Interviewer: How does a binder grip a surface where small and oily side chains lie among charged ones? That is the problem posed by this site on a DUF302 domain-containing protein from Dyella.

The target sequence is: MSSPTRNGIMQFPSAFDVATTIDRLRQALESHGVTVFAHIDFSGDAARAGLAMRTEQMLIFGNPKAGTPLMQQESLAGLDLPLKALVWDDGQGATWVACNAPEYIIARHGLPDAMAANLAGPLPLLKQASSR

The starting minibinder, 70 residues long, is: DYQLDAIERAKEVIARYKADPSPENLKALWAIWDELQYVLFYAEFDDPDVEAELTALGYTAAKLLTYADQ

Predicted starting complex, target first:
Amino acid sequence: MSSPTRNGIMQFPSAFDVATTIDRLRQALESHGVTVFAHIDFSGDAARAGLAMRTEQMLIFGNPKAGTPLMQQESLAGLDLPLKALVWDDGQGATWVACNAPEYIIARHGLPDAMAANLAGPLPLLKQASSR
Amino acid sequence: DYQLDAIERAKEVIARYKADPSPENLKALWAIWDELQYVLFYAEFDDPDVEAELTALGYTAAKLLTYADQ
């Protein structure tokens, strides 16, 4: 794996299809006390509107203890919170997972570099859920 | 004090993994990361310096696990 972040995006492959990756992510997050606030089914929503796209879904997840201090210091950080895992099929046999890097969010909002630690805890779960 | 013991264990596990990213040391890194997440989510902290150090160790472990070659 080359650089883990590009333009503030962390991206890596999943060993599973989109639906299975999402189910594994939800289970991993919830078993570690991370709340899953929302599931967005982009391709399903598109289909309901009569549009086709490759399978793509998103989980929005977090813990108020992690994000609240950021928003106390800079309300605009809430535009990028909670963290989101985007999972999609590239149409070439690979499934991908992406998330905004905590460091990107921190730098974008002019927050102290150390506050990236508030967001980074759950990131290994995204990789774990994507691996056999 | 269990929080101070966790700090020392985390430092040792992280240092060992950085020096030798073997499968055994990777497994220990996962275990210490999991312990740090539990402590940070559920423990109460009287000393903000202890909380800050545990937070920084958890961040270091998370970065190593997220970008580790496997």

Designer: It has to cover nonpolar surface without stranding polar groups away from water or a partner. Every structure and binding effect discussed here is computed, not measured.

Interviewer: Would tyrosine in place of the binder's Asp34, with methionine in place of Ala62, disrupt binding?

Designer: Yes, predicted binding is severely disrupted. In the parent sequence, meaning the best design so far, Asp34 on helix 2 hydrogen-bonds to target His32, and Ala62 on helix 3 rests against target Pro124. The variant finds no reliable placement, and either swap could be responsible.

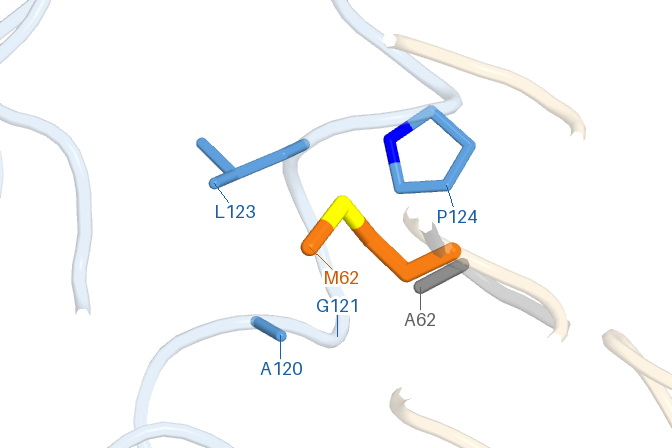
Methionine (orange) in place of Ala62 (gray), with target Ala120, Gly121, Leu123 and Pro124 in blue. Throughout, dashed lines are the polar contacts of just the one model drawn; the discussion ignores those that don't recur across predictions.

Interviewer: Does leucine in place of Ala62, alone, reduce affinity?

Designer: Yes, predicted affinity falls sharply, again with no dependable bound structure. Both larger residues fare badly, suggesting that the space beside target Pro124 admits little more than alanine's methyl group.

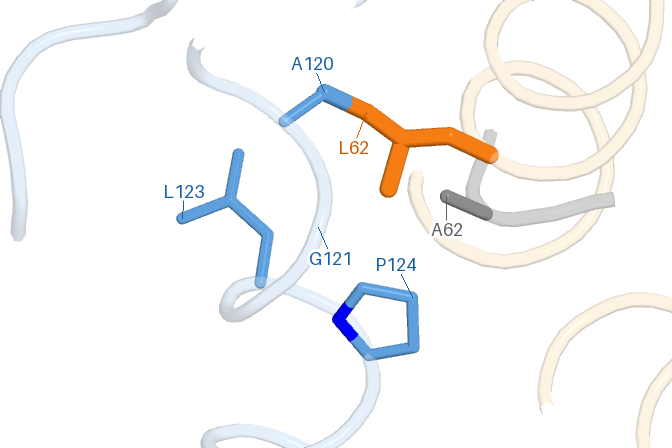
Leucine in place of Ala62, with target Ala120, Gly121, Leu123 and Pro124.

Interviewer: How does phenylalanine in place of Tyr67 compare with the parent sequence?

Designer: It probably matches it in predicted binding. Without its hydroxyl, this helix 3 ring still meets target Met10 and trades Pro4 for Ser2. Binder Lys63 gains a salt bridge to target Glu103, with no evident benefit. Tyr67 stays.

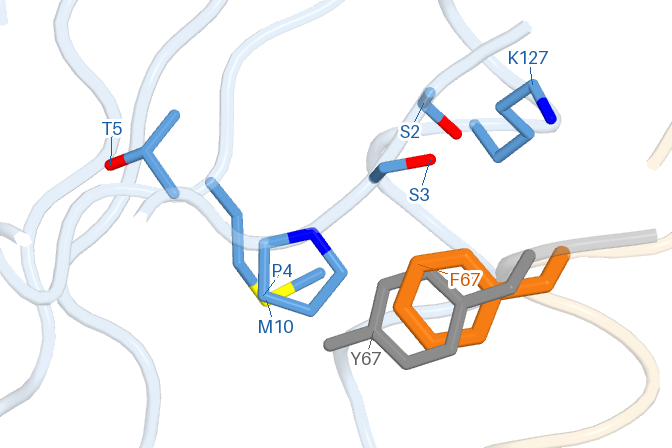
Phenylalanine in place of Tyr67, with target Ser2, Pro4 and Met10.

Interviewer: With tyrosine in place of Thr66, does the binder attach better?

Designer: Yes, it is predicted to attach far better. Threonine offers only a backbone hydrogen bond to target Lys127. Tyrosine keeps that and lays its ring against target Met10, Phe12, Leu123 and Lys127, probably burying an oily patch that threonine cannot reach. The Lys63 salt bridge also appears. This becomes the parent sequence.

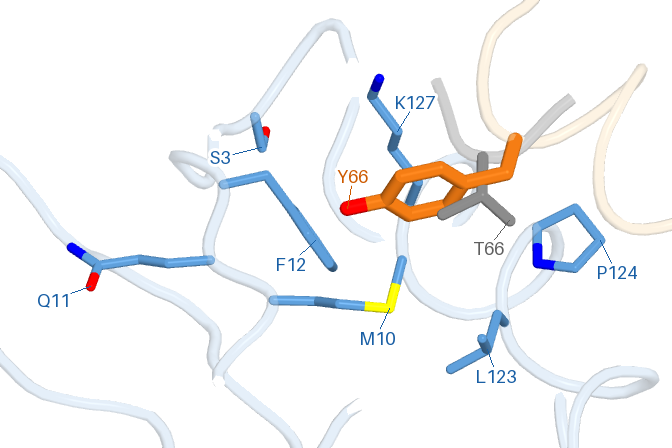
Tyrosine in place of Thr66, with target Met10, Phe12, Leu123 and Lys127.

Interviewer: Would isoleucine in place of Thr55 disrupt binding?

Designer: No, modelled binding looks undisturbed. Either side chain reaches from helix 3 to target Ala117, so the extra hydrocarbon finds no new partner. The swap is not kept.

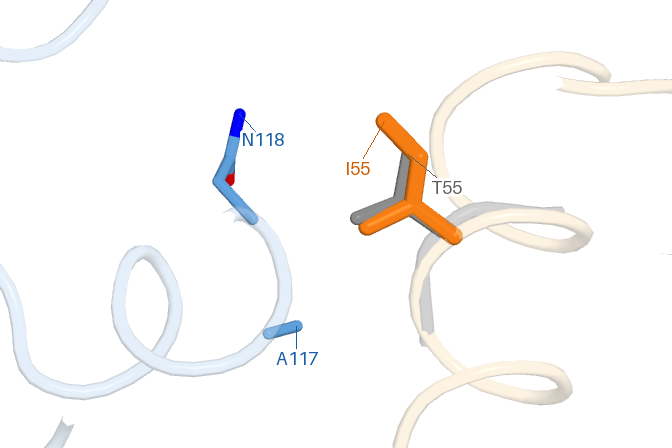
Isoleucine in place of Thr55, with target Ala117 and Asn118.

Interviewer: Does asparagine in place of Phe45 reduce affinity?

Designer: No, expected affinity stays about the same. This loop position only grazes target Lys65 either way. Binder Phe41 gains contact with target Lys65 and Ala66, and binder Tyr42 bonds to the backbone of target Gly33, while binder Ala43 loses its backbone bond to Lys65. These shifts may cancel out, and the parent sequence stands.

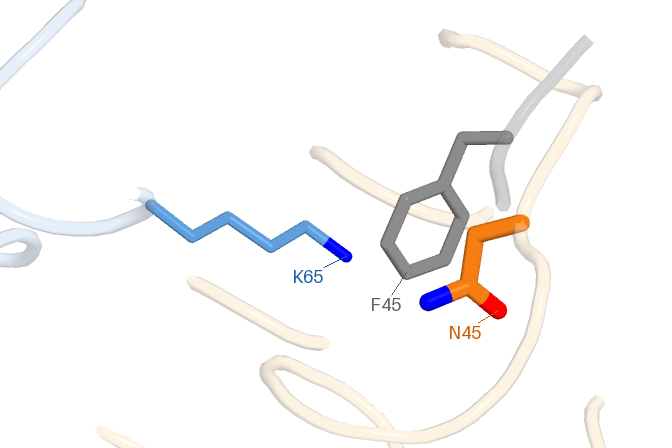
Asparagine in place of Phe45, with target Lys65.

Interviewer: Evaluate serine in place of Asp34 together with phenylalanine in place of Tyr59.

Designer: The pair is predicted to fall far short of the parent sequence. Position 34 only brushes target His32, before and after. On helix 3, Phe59 still covers target Ala117 and Ala120, but loses Ala116 and the hydrogen bond to Glu103. The missing hydroxyl is a plausible cause, though this round does not isolate it.

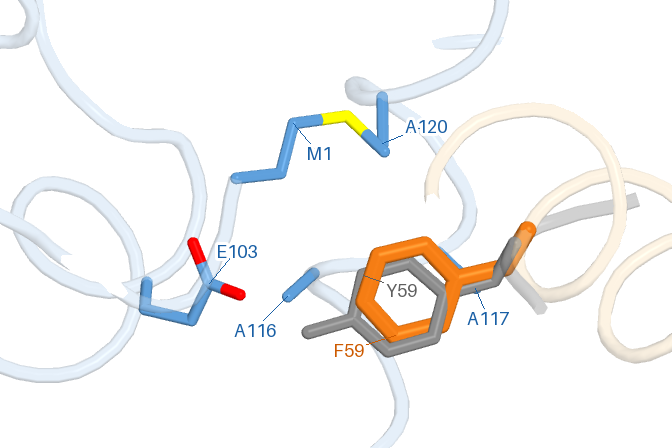
Phenylalanine in place of Tyr59, with target Glu103, Ala116, Ala117 and Ala120.

Interviewer: Does the binder attach better with lysine in place of Leu65?

Designer: No, it is expected to attach far less well. Leucine on helix 3 leans on target Pro124, whereas the lysine variant has no trustworthy bound arrangement. Taking a charge out of water at a nonpolar contact is costly, which may explain the loss.

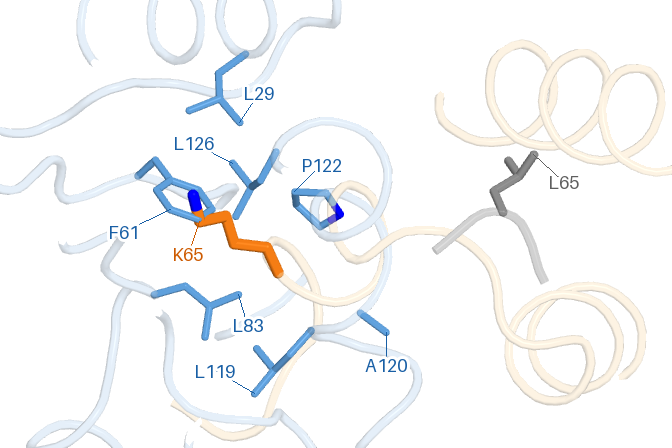
Lysine in place of Leu65, overlaid on the earlier design's pose, with target Leu119, Ala120, Pro122 and Leu126.

Interviewer: Would tryptophan in place of Tyr59 disrupt binding?

Designer: Yes, computed binding suffers badly. Tryptophan touches target Glu103, Ala116, Ala117 and Ala120, but Glu103 loses both its hydrogen bond from the tyrosine and its salt bridge with binder Lys63. Covering the alanines is apparently not enough when that carboxylate goes unpartnered.

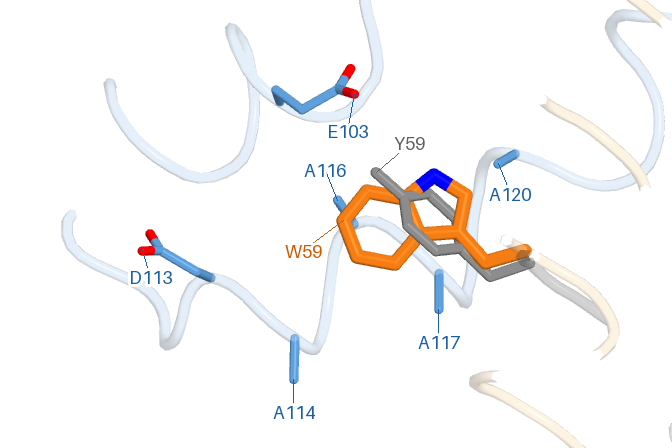
Tryptophan in place of Tyr59, with target Glu103, Ala116, Ala117 and Ala120.

Interviewer: Does tryptophan in place of Tyr66 reduce affinity?

Designer: Yes, it reduces predicted affinity. Tryptophan keeps tyrosine's contacts and adds target Met1, but binder Trp33 comes away from target Pro124 and the Lys63 salt bridge disappears. The bulkier ring may shift how the binder sits, so Tyr66 stays.

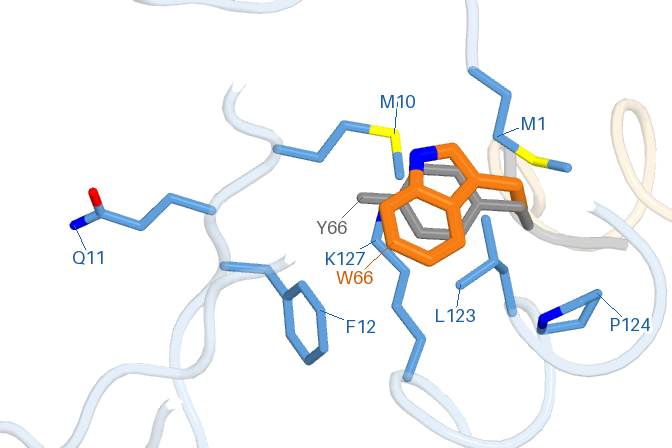
Tryptophan in place of Tyr66, with target Met1, Met10, Phe12, Leu123 and Lys127.

Interviewer: How does asparagine in place of Asp34, with threonine in place of Tyr67, compare?

Designer: It probably underperforms the parent sequence, by a wide computed margin. Asn34 hydrogen-bonds to target His32, and position 67 goes from skimming target Met10 to skimming Ser2, Ser3 and Pro4. Binder Ala62 gains target Ala120, while binder Tyr66 reaches target Pro102 and bonds to Glu103. However, binder Trp33, Phe41 and Ala43 lose their respective links to target His32, Asn63 and Lys65. The binder may be tilting toward helix 3, but neither swap can be singled out.

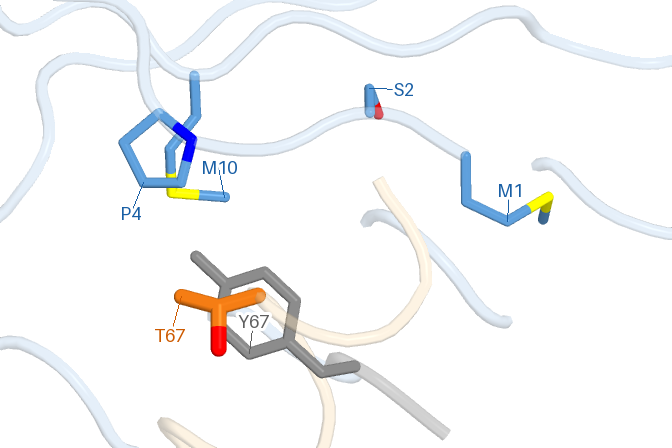
Threonine in place of Tyr67, with target Met1, Ser2, Pro4 and Met10.

Interviewer: With glutamine in place of Phe41 and serine in place of Thr55, does it attach better?

Designer: Yes, it is predicted to attach better. Phe41 on helix 2 lies against target Asn63. Glutamine instead hydrogen-bonds to the backbone of target Gly33, keeping its own backbone bond to Lys65. Ser55 largely withdraws from target Ala117. An amide plausibly suits these polar loop groups, but the credit belongs to the pair, and both enter the parent sequence.

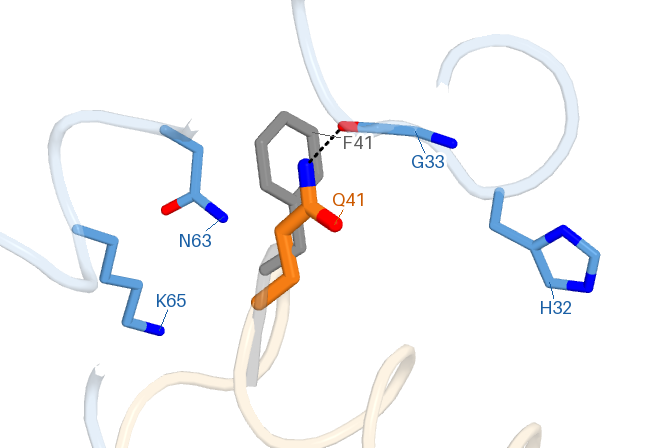
Glutamine in place of Phe41, with target His32, Gly33, Asn63 and Lys65.

Interviewer: Would glutamate in place of Tyr42, with glutamine in place of Tyr66, disrupt binding?

Designer: Yes, modelled binding is greatly weakened. Position 42 on helix 2 hardly meets target Lys65 in either form. Gln66 keeps target Met10, Leu123 and the backbone bond to Lys127, but stops packing against Phe12, Pro124 and Lys127. A new backbone bond from binder Ala68 to Lys127 does not compensate. Losing the ring is the likelier cause, though the glutamate may contribute.

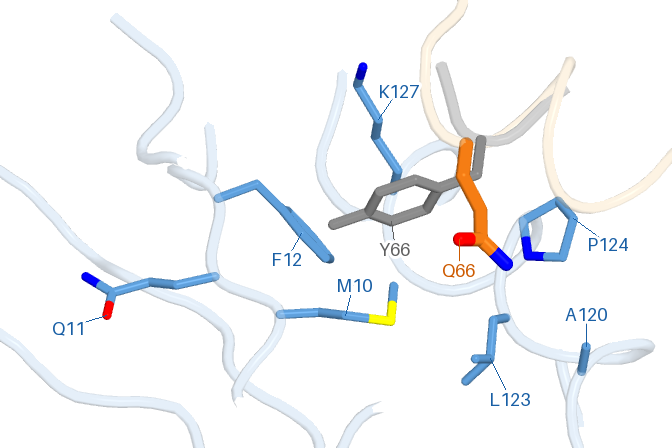
Glutamine in place of Tyr66, with target Met10, Phe12, Leu123, Pro124 and Lys127.

Interviewer: Does phenylalanine in place of Trp33 reduce affinity?

Designer: No, it raises predicted affinity. The smaller ring on helix 2 still sits against target Gly121, Pro124 and Leu125, giving up His32 and a hydrogen bond to the Gly121 backbone. Meanwhile binder Asp34 bonds to target His32, and binder Ala62 meets target Ala120. Less bulk may let those neighbours settle in. Phe33 joins the parent sequence.

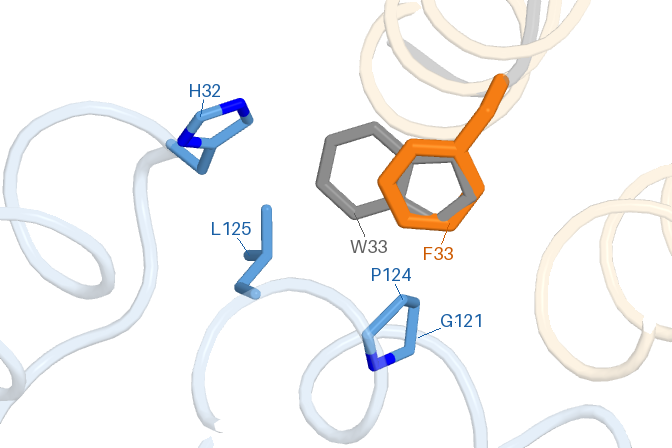
Phenylalanine in place of Trp33, with target His32, Gly121, Pro124 and Leu125.

Interviewer: Evaluate asparagine in place of Tyr67.

Designer: It is expected to roughly match the parent sequence and is not kept. Tyrosine now rests on target Met1, whereas asparagine just brushes Ser2, so contact with the target's chain end seems to matter little.

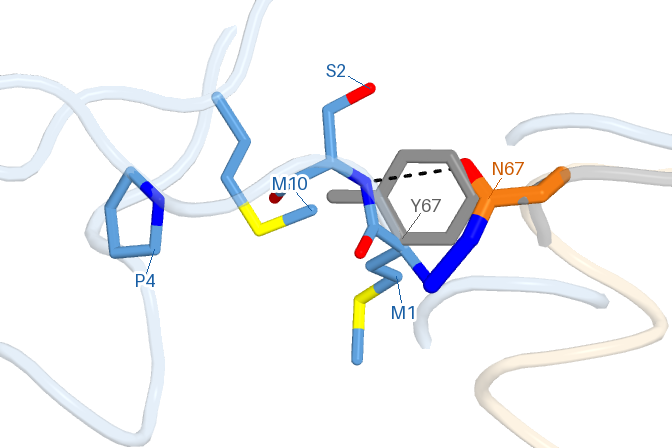
Asparagine in place of Tyr67, with target Met1, Ser2, Pro4 and Met10.

Interviewer: Does the binder attach better with methionine in place of Tyr67?

Designer: No, it is predicted to attach about as before. Methionine gives up target Met1 without finding a lasting partner, and the Lys63 salt bridge goes too. Neither contact appears essential, and Tyr67 stays.

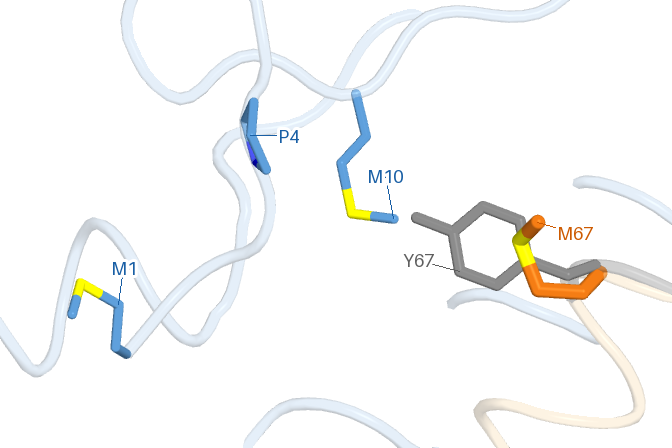
Methionine in place of Tyr67, with target Met1, Pro4 and Met10.

Interviewer: Which design ranks best overall?

Designer: The one carrying Phe33, Gln41, Ser55 and Tyr66. It is predicted to bind far better than the start, with a confidently modelled interface.

Its sequence is: DYQLDAIERAKEVIARYKADPSPENLKALWAIFDELQYVLQYAEFDDPDVEAELSALGYTAAKLLYYADQ

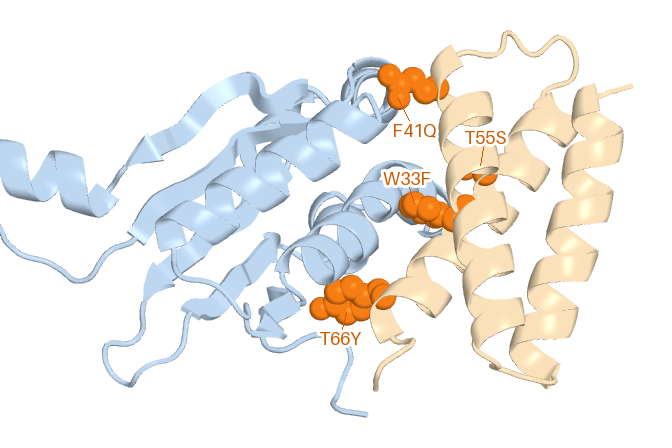
The final complex, with the target pale blue, the binder pale orange and side chains that differ from the start as orange spheres.

Interviewer: What does this target want from a binder?

Designer: On helix 3, the predictions favor tyrosine at 66, covering target Met10, Phe12, Leu123 and Lys127, and tyrosine at 59, spanning the target's alanines while bonding to Glu103. Around target Pro124, they favor a small Ala62 and a nonpolar Leu65.

On helix 2, they prefer phenylalanine to tryptophan at 33. Binder Trp30, never varied, lies against target Pro124 and Gln128. Binder Asp34 bonds to target His32 and seems worth keeping, although it is only swapped in pairs. Gln41, favored together with Ser55, bonds to target Gly33 and Asn63, while the backbones of binder residues 40, 41 and 43 hold target Lys65.

Binder positions 45, 55 and 67 tolerate the single swaps tried. The predictions argue against bulk at 62, lysine at 65, tryptophan at 59 or 66, and giving up the ring at 66.